Researcher: The target is a bacterial cupin fold metalloprotein of the WbuC family.

Target sequence: MREILAQPANHILLTTVNLDSKPHRQLLTDSLFLEVLQKANASPRKRANHNFHELSEVYQRFLNVLTRDTYVQAHRHKFPPKPETFLALKGDLGFILFNDDGSIQETHYLSSQGPVYGIDIVPGVFHTLVCLSENAICFEGKSGPYEPTTDKDFASWAPAETDPNRNEYLDKLRKLF

Starting minibinder: MTFDTPDEAVDELLDLAREIDRGYNRGDDERVAELLQEYAEVLQYLEEHFGADPEEVLSQFEI

Computed backbone of the complex, before any changes:
Amino acid sequence: MREILAQPANHILLTTVNLDSKPHRQLLTDSLFLEVLQKANASPRKRANHNFHELSEVYQRFLNVLTRDTYVQAHRHKFPPKPETFLALKGDLGFILFNDDGSIQETHYLSSQGPVYGIDIVPGVFHTLVCLSENAICFEGKSGPYEPTTDKDFASWAPAETDPNRNEYLDKLRKLF
Amino acid sequence: MTFDTPDEAVDELLDLAREIDRGYNRGDDERVAELLQEYAEVLQYLEEHFGADPEEVLSQFEI
Repeated sequence: MREILAQPANHILLTTVNLDSKPHRQLLTDSLFLEVLQKANASPRKRANHNFHELSEVYQRFLNVLTRDTYVQAHRHKFPPKPETFLALKGDLGFILFNDDGSIQETHYLSSQGPVYGIDIVPGVFHTLVCLSENAICFEGKSGPYEPTTDKDFASWAPAETDPNRNEYLDKLRKLF
Repeated sequence: MTFDTPDEAVDELLDLAREIDRGYNRGDDERVAELLQEYAEVLQYLEEHFGADPEEVLSQFEI
């Protein structure tokens, strides 16, 4: 068992992150969307983030940009548990929930055009998403802080992002939609 | 450990994160400690040799 429960609870000073280092407000605009799409297309991973937060903050809120070539290994947020909300802002996304054994639990077609615009999930559910349009942008909110070495409990039944067979698996997932 | 490109180092961070998760799930604290040290070294290598800001590097993994 990880020792997350033994971590100090007294984070008041840490949660007052230096806000003077950020703009007073940040608007979600078409020009921002074009910028992050360009980053994703230029990326070897074919995805990009635009984070409005510092990784140490208690509320993580960001844009995730995907293309049809983007592969996200199925994962869950278990230690610490993190609820998440996803909203489709541009394009279409297939959101997939898995049973613990890797079988498909649910599929949800998310679209900026509706009728399903987003999804809110409880902690501990294995999930991933695939881009169904040429590219897609979603807003994601989840609890922080972000710790890269504990954030994800990766699904052992899914290929790693670096696995040469990931594209076959990605194709299978997209065909669910 | 050395890397020819930032992308190779990023791929190593992805692999290390999976191995760390596997170590946590097995309760293998010694292996986890070793992997955490390797993770820190790859981040430091990215910063020192490619000028990559650790915050920016780590931000790209979030989802």

Modeller: All structures and changes in binding here are computed, not measured.

Researcher: The first step puts lysine in place of binder Asn25, which hydrogen-bonds to target Asp153. What happens?

Modeller: It is computed to be favorable, and this becomes the working design. Lys25 forms a salt bridge with Asp153 and a hydrogen bond to the backbone of target Phe154. Its positive charge may also ease repulsion between Asp153 and the binder's nearby Asp21.

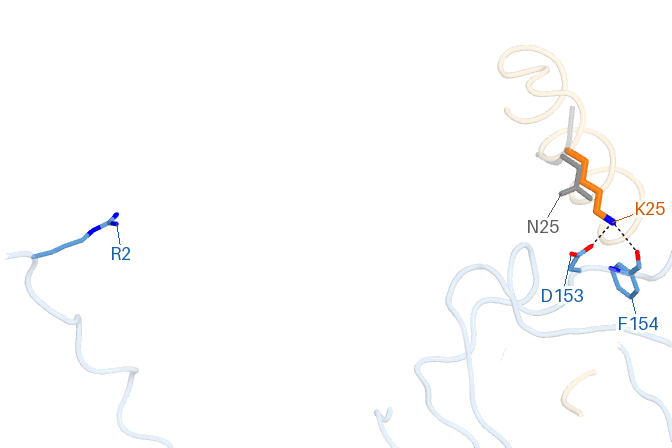
Lysine (orange) in place of binder Asn25 (gray), with target Arg2, Asp153 and Phe154 in blue. These views use one predicted model apiece and draw its polar contacts as dashes; the text counts only contacts that most of the models share.

Researcher: What about isoleucine in place of Ala17, which rests against target Phe154 from the binder's first helix?

Modeller: That is expected to help, and it is kept. Ile17 reaches target Pro148 as well as Phe154, so the larger hydrophobic side chain probably fills space between their rings.

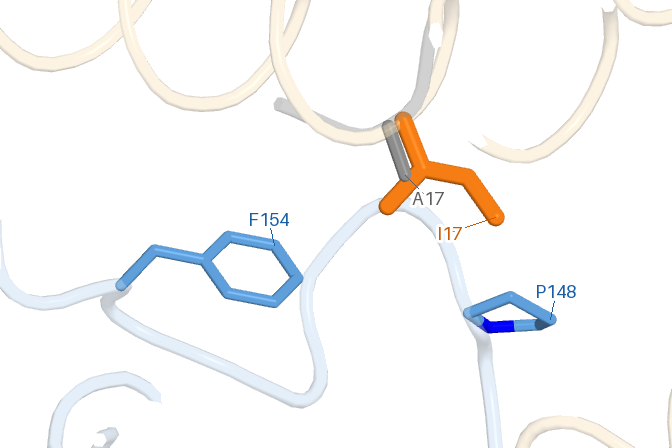
Isoleucine in place of Ala17, with target Pro148 and Phe154.

Researcher: The binder's terminal Ile63 nestles among target Arg47, Asn64, Val72 and Leu129. How does lysine in place of Ile63 fare?

Modeller: It is computed to be very unfavorable, and no reliable binding arrangement emerges. This partly hydrophobic pocket likely accommodates a charged side chain poorly.

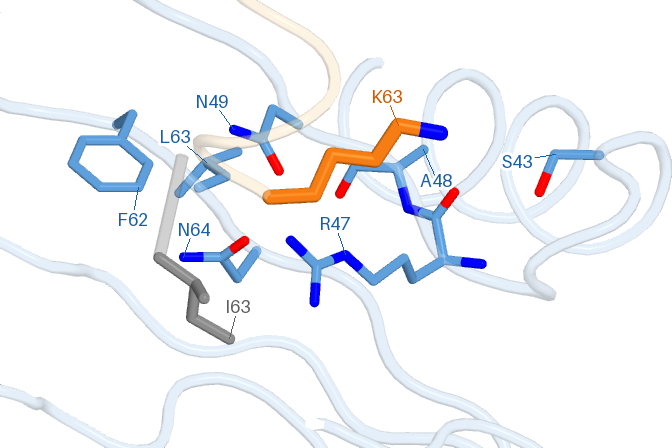
Lysine in place of Ile63, overlaid on the earlier pose, with target residues including Arg47, Phe62 and Asn64.

Researcher: And tryptophan in place of Phe61, in the binder's third helix, whose backbone hydrogen-bonds to target Arg47 and Lys152?

Modeller: The mutation is expected to hurt. The bond to Arg47 goes, and binder Ile63 loses contact with Arg47 and Lys152. The bulkier ring may displace the binder's tail, a cost that new salt bridges elsewhere apparently don't repay.

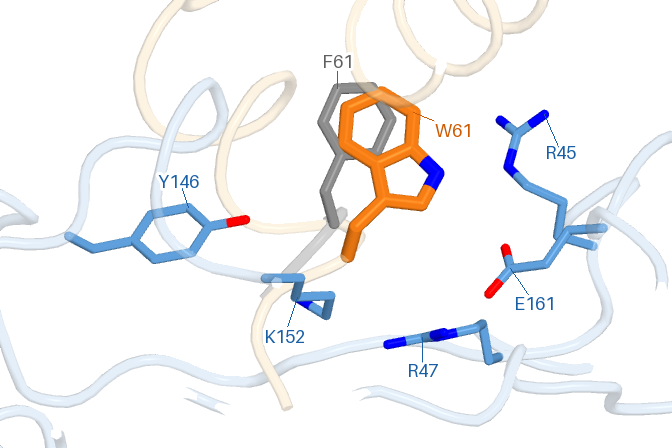
Tryptophan in place of Phe61, with target Arg45, Arg47, Tyr146, Lys152 and Glu161.

Researcher: In the same helix, Glu55 lies against target Leu55 and hydrogen-bonds to its backbone. What does tyrosine in place of Glu55 do?

Modeller: It is expected to hurt badly. The binder can't be placed with confidence, so it is only a guess that the ring fits poorly where glutamate reached the backbone.

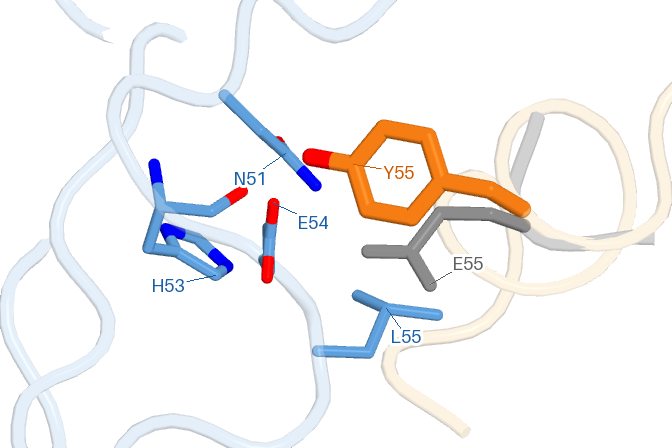
Tyrosine in place of Glu55, overlaid on the earlier pose, with target Asn51, His53, Glu54 and Leu55.

Researcher: Next come phenylalanine in place of Leu14 and proline in place of Leu36. These leucines touch target Arg45 and Thr149, respectively.

Modeller: Together they are computed to be strongly unfavorable. Phe14 keeps Arg45 and adds target Glu161, while Pro36 has no stable contact. Proline probably disrupts the binder's second helix, though this step doesn't separate the mutations.

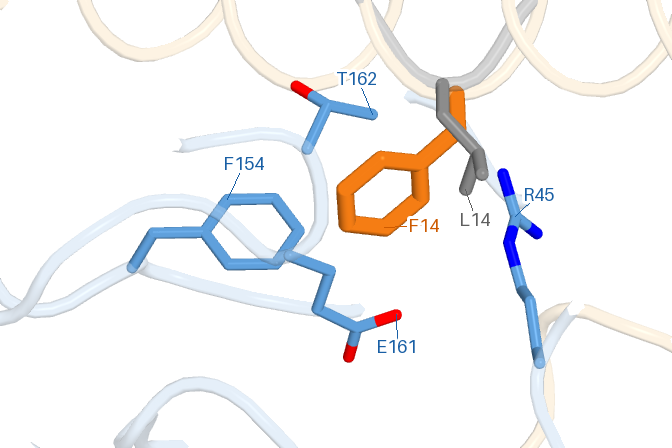
Phenylalanine in place of Leu14, with target Arg45, Phe154, Glu161 and Thr162.

Researcher: What of aspartate in place of Glu55 with asparagine in place of Ser59? Both old residues touch target Leu55, and the serine's backbone bonds to target Asn49.

Modeller: The pair is expected to hurt. Asn59 keeps the backbone bond and adds a hydrogen bond to target Asn51, but neither new residue holds Leu55. Asp55 also sits near target Glu54, so repulsion may add to the lost packing.

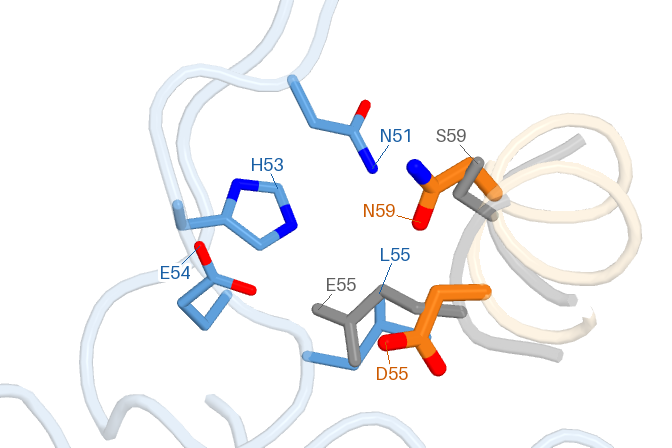
Asparagine in place of Ser59 and aspartate in place of Glu55, with target Asn51, His53, Glu54 and Leu55.

Researcher: And tyrosine in place of Ser59 alone, starting from those same contacts with Asn49 and Leu55?

Modeller: It is computed to be unfavorable. Tyr59 spreads over target Asn51, His53 and Leu55 and bonds to the backbones of the latter two, but binder Glu55 loses its bond to Leu55. The ring may gain its contacts at its neighbor's expense.

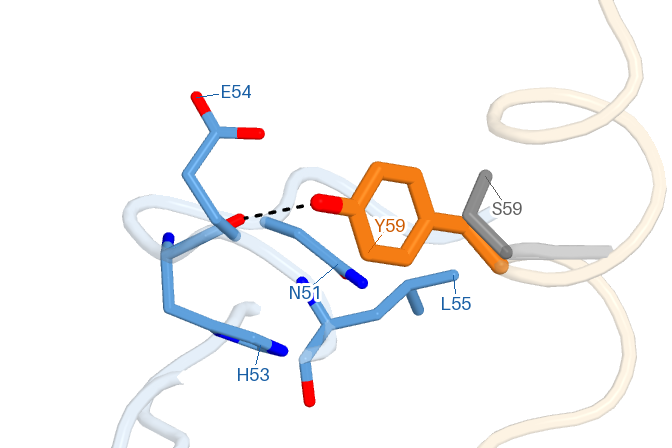
Tyrosine in place of Ser59, with target Asn51, His53, Glu54 and Leu55.

Researcher: In the binder's tail, Glu62 hydrogen-bonds to target Asn49 and His53 and lies against target Phe62, Lys142 and Tyr146. What about tryptophan in place of Glu62?

Modeller: That is expected to hurt a great deal. Trp62 leaves those partners for the pocket around target Val72 and Leu129, which binder Ile63 fills in the working design. The large hydrophobic ring seems to pull the tail out of register.

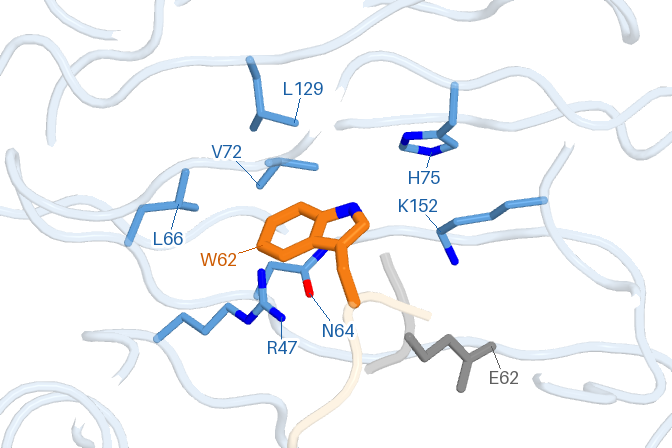
Tryptophan in place of Glu62, with target residues including Arg47, Asn64, Val72 and Leu129.

Researcher: Take histidine in place of Glu55, the partner of target Leu55, with tryptophan in place of Gln60, whose backbone bonds to target Arg45 and Arg47.

Modeller: This combination is computed to be unfavorable. His55 only grazes Leu55, and Trp60 keeps the bond to Arg47 but not Arg45. Lost hydrogen bonds are a plausible cause, and either mutation could be responsible.

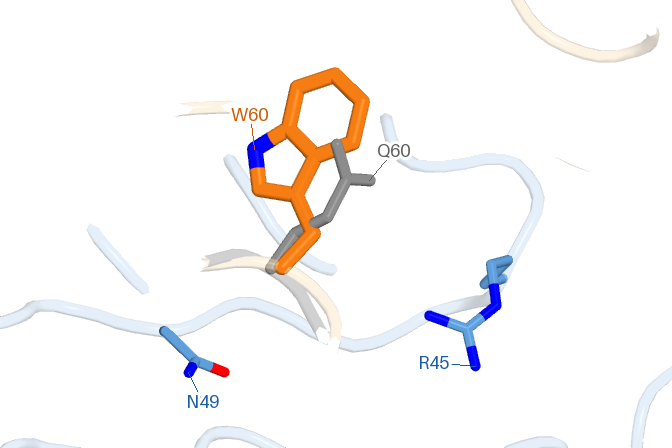
Tryptophan in place of Gln60, with target Arg45 and Asn49.

Researcher: How about isoleucine in place of Arg18 and methionine in place of Phe61? Arg18 hydrogen-bonds to target Gln73 and touches target Phe154 and Ala160, while Phe61 has its backbone bonds to target Arg47 and Lys152.

Modeller: They are expected to help, and both join the working design. Ile18 keeps Phe154 and Ala160 without the Gln73 bond, and Met61 keeps only Arg47. Binder Leu14 and Asp15 now meet target Thr162, and binder Glu56 forms a salt bridge with target Lys39. Less bulky side chains may let the helices settle better, but neither mutation can be credited alone.

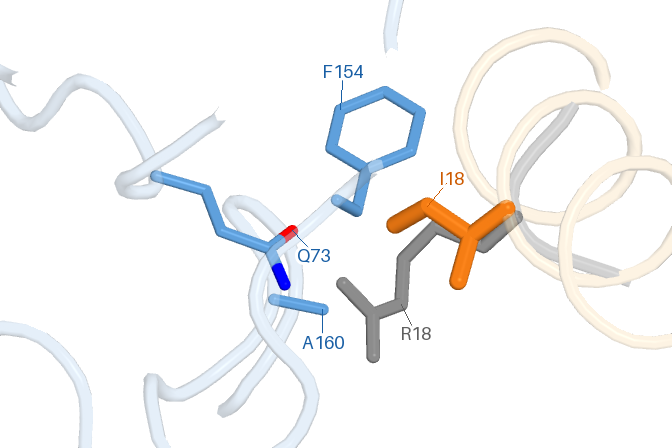
Isoleucine in place of Arg18, with target Gln73, Phe154 and Ala160.

Researcher: Binder Ile63 now rests on target Arg47, Asn64 and Val72, without Leu129. What does lysine in place of Ile63 do in this setting?

Modeller: Again it is computed to be very unfavorable, with no dependable placement of the binder. That supports the idea that the pocket prefers a nonpolar occupant.

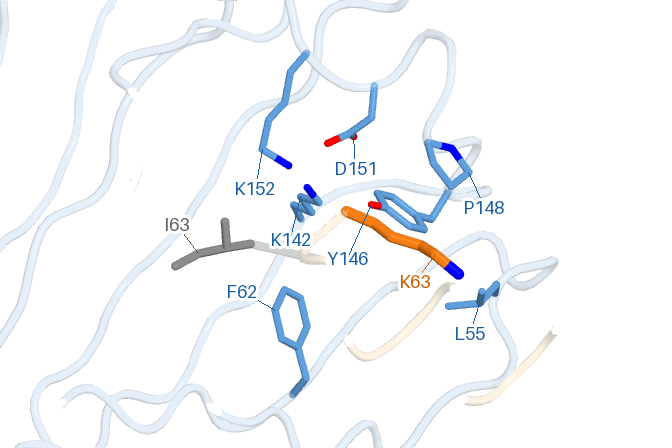
Lysine in place of Ile63, overlaid on the earlier pose, with target residues including Lys142, Tyr146 and Lys152.

Researcher: Next is alanine in place of Leu14, which touches target Arg45 and Thr162, with phenylalanine in place of Glu55, still bonded to target Leu55.

Modeller: These are expected to hurt severely, and the modelled complex is too uncertain to read contacts from. Alanine may give up useful packing, although the earlier tyrosine at binder position 55 suggests that an aromatic ring there could be enough.

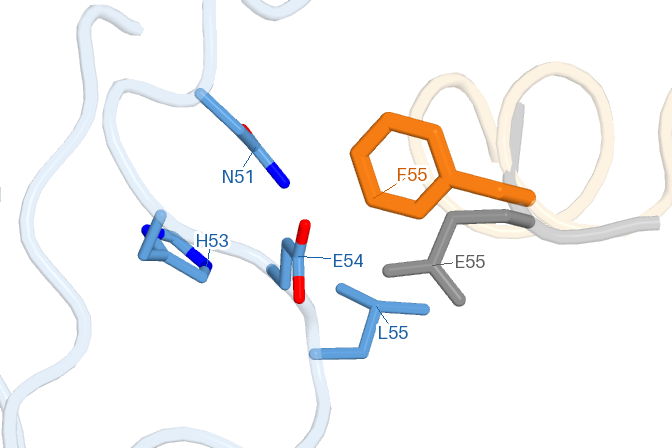
Phenylalanine in place of Glu55, overlaid on the earlier pose, with target Asn51, His53, Glu54 and Leu55.

Researcher: What about methionine in place of Asp21 and aspartate in place of Glu62? Asp21 sits near the like-charged target Asp153 and bonds to the backbone of target Phe154. Glu62 bonds to target Asn49, Asn51 and His53.

Modeller: The step is computed to be highly unfavorable. Neither new residue keeps a consistent contact, and binder Lys25 loses its bond to Phe154. Methionine can't reproduce aspartate's hydrogen bonding, and Asp62 may be too short to reach its partners. Either could outweigh any relief from repulsion.

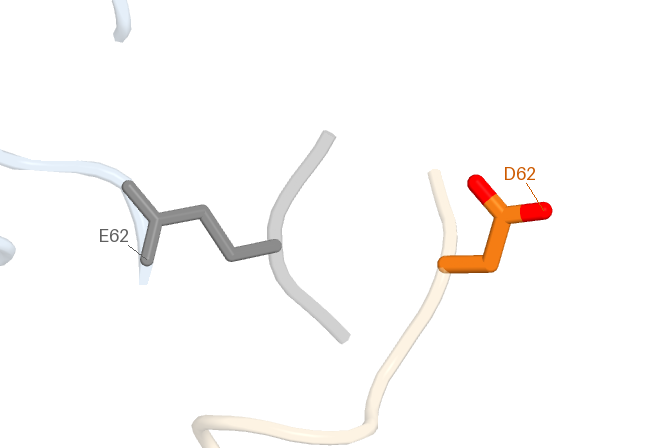
Aspartate in place of Glu62, with the old binder overlaid on the new pose and no target residue near enough to draw.

Researcher: Now consider arginine in place of Tyr24 and lysine in place of Leu58. The old residues lean on target Thr150 and Pro148, respectively.

Modeller: This pair is computed to be favorable and is carried forward. Arg24 hydrogen-bonds to the backbone of target Thr149. Lys58 retains Pro148, adds target Leu55 and forms a salt bridge with target Glu147. Lysine probably suits the site because its carbon chain packs while its tip meets the acid, though Arg24 may share the credit.

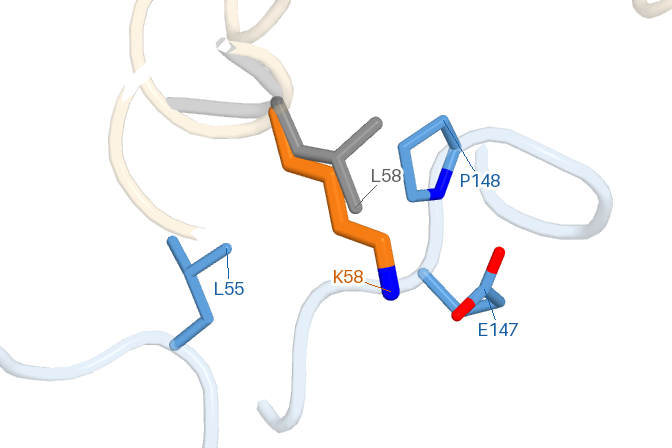
Lysine in place of Leu58, with target Leu55, Glu147 and Pro148.

Researcher: And isoleucine in place of Tyr39, which meets target Thr149 from the binder's second helix?

Modeller: It is expected to hurt greatly, leaving no trustworthy model of the complex. That modest contact hardly explains so large an effect. The tyrosine may also support the binder's own fold.

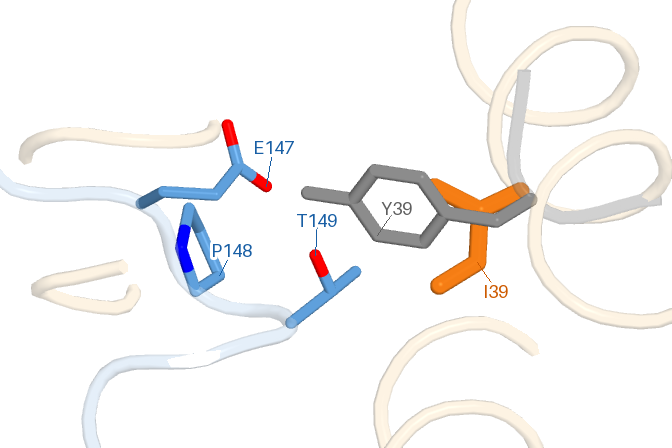
Isoleucine in place of Tyr39, overlaid on the earlier pose, with target Glu147, Pro148 and Thr149.

Researcher: What happens with alanine in place of Lys58, which contacts target Leu55, Glu147 and Pro148?

Modeller: That is computed to be strongly unfavorable. Ala58 keeps only Pro148, and binder Glu56 loses its salt bridge to target Lys39, although others form elsewhere. This single mutation suggests that lysine's reach, its charge or both matter here.

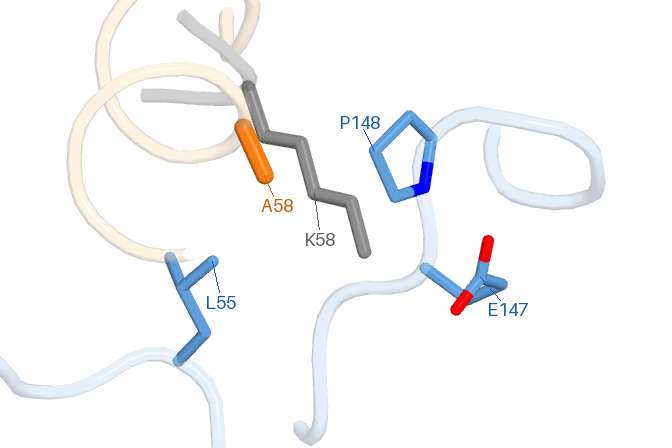
Alanine in place of Lys58, with target Leu55, Glu147 and Pro148.

Researcher: How do asparagine in place of Asp11 and leucine in place of Lys25 fare? Asp11 just brushes target Thr162, while Lys25 engages target Asp153 and Phe154.

Modeller: They are expected to hurt a lot. Asn11 settles against Thr162, but Leu25 has no lasting contact. Losing lysine's salt bridge and hydrogen bond is the likelier cause, given its predicted benefit in the first step.

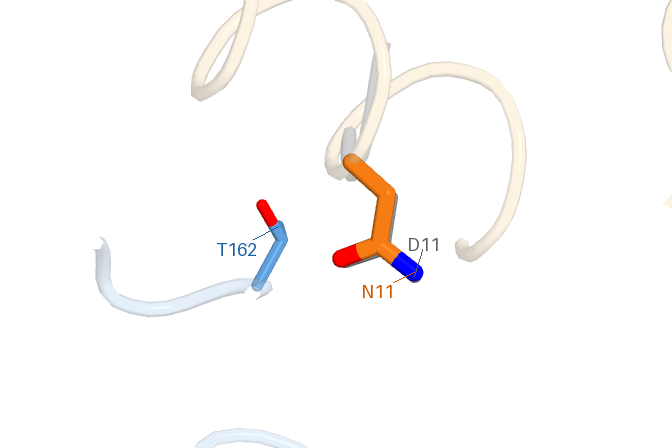
Asparagine in place of Asp11, with target Thr162.

Researcher: And leucine in place of Ile17, which sits against target Pro148 and Phe154?

Modeller: It is computed to be about neutral, so Ile17 stays. Leu17 keeps both contacts and adds target Thr149. Binder Lys58 loses its salt bridge, while binder Asp11 gains one with target Arg45. Either hydrophobic shape seems to fit.

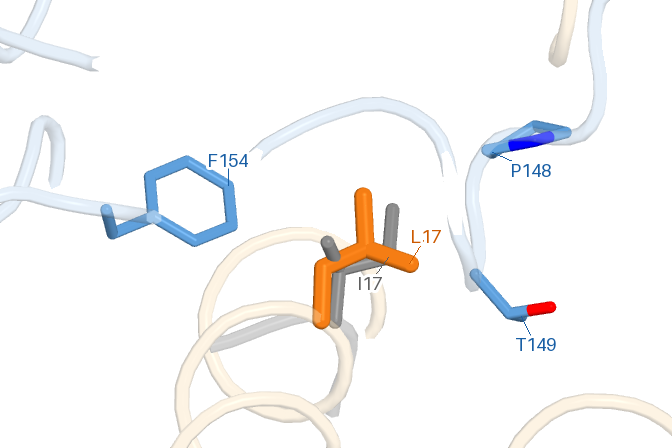
Leucine in place of Ile17, with target Pro148, Thr149 and Phe154.

Researcher: Which design is best overall?

Modeller: It is the current working design: MTFDTPDEAVDELLDLIIEIDRGRKRGDDERVAELLQEYAEVLQYLEEHFGADPEEVKSQMEI

It carries isoleucine in place of both Ala17 and Arg18, arginine in place of Tyr24, lysine in place of both Asn25 and Leu58, and methionine in place of Phe61. It is predicted to bind far better than the starting design, and its interface is modelled with confidence.

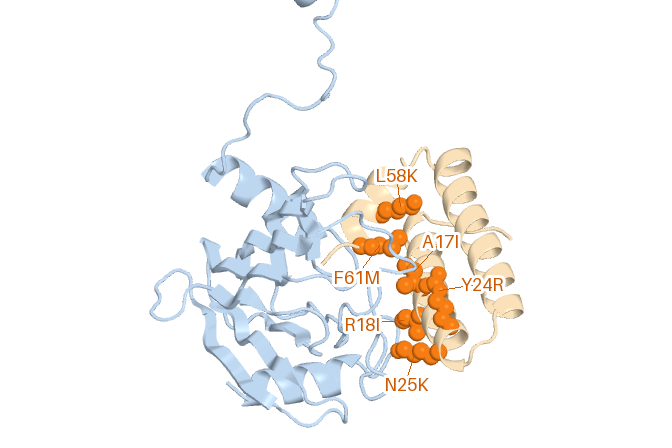
The final complex, with the target pale blue, the binder pale orange and side chains that differ from the start as orange spheres.

Researcher: What does this target want from a binder?

Modeller: Along the binder's first helix, the predictions favor medium-sized hydrophobic side chains against target Pro148, Phe154 and Ala160: isoleucine or leucine at 17, and isoleucine at 18, which appears only together with Met61. They also favor positive charges facing the target's acids, with Lys25 at Asp153 and Lys58 at Glu147. Binder Asp21, Arg24 and Glu55 supply hydrogen bonds to the target's backbone, though only Glu55 is changed on its own.

In the binder's tail, the predictions favor glutamate at 62 for target Asn51 and His53, and nonpolar isoleucine at 63 for the pocket by target Val72. They also favor keeping small Ser59 and aromatic Tyr39. They argue against large rings at binder positions 55, 59 and 62, tryptophan at 61, lysine at 63, trimming Lys58 to alanine and, probably, proline within the second helix.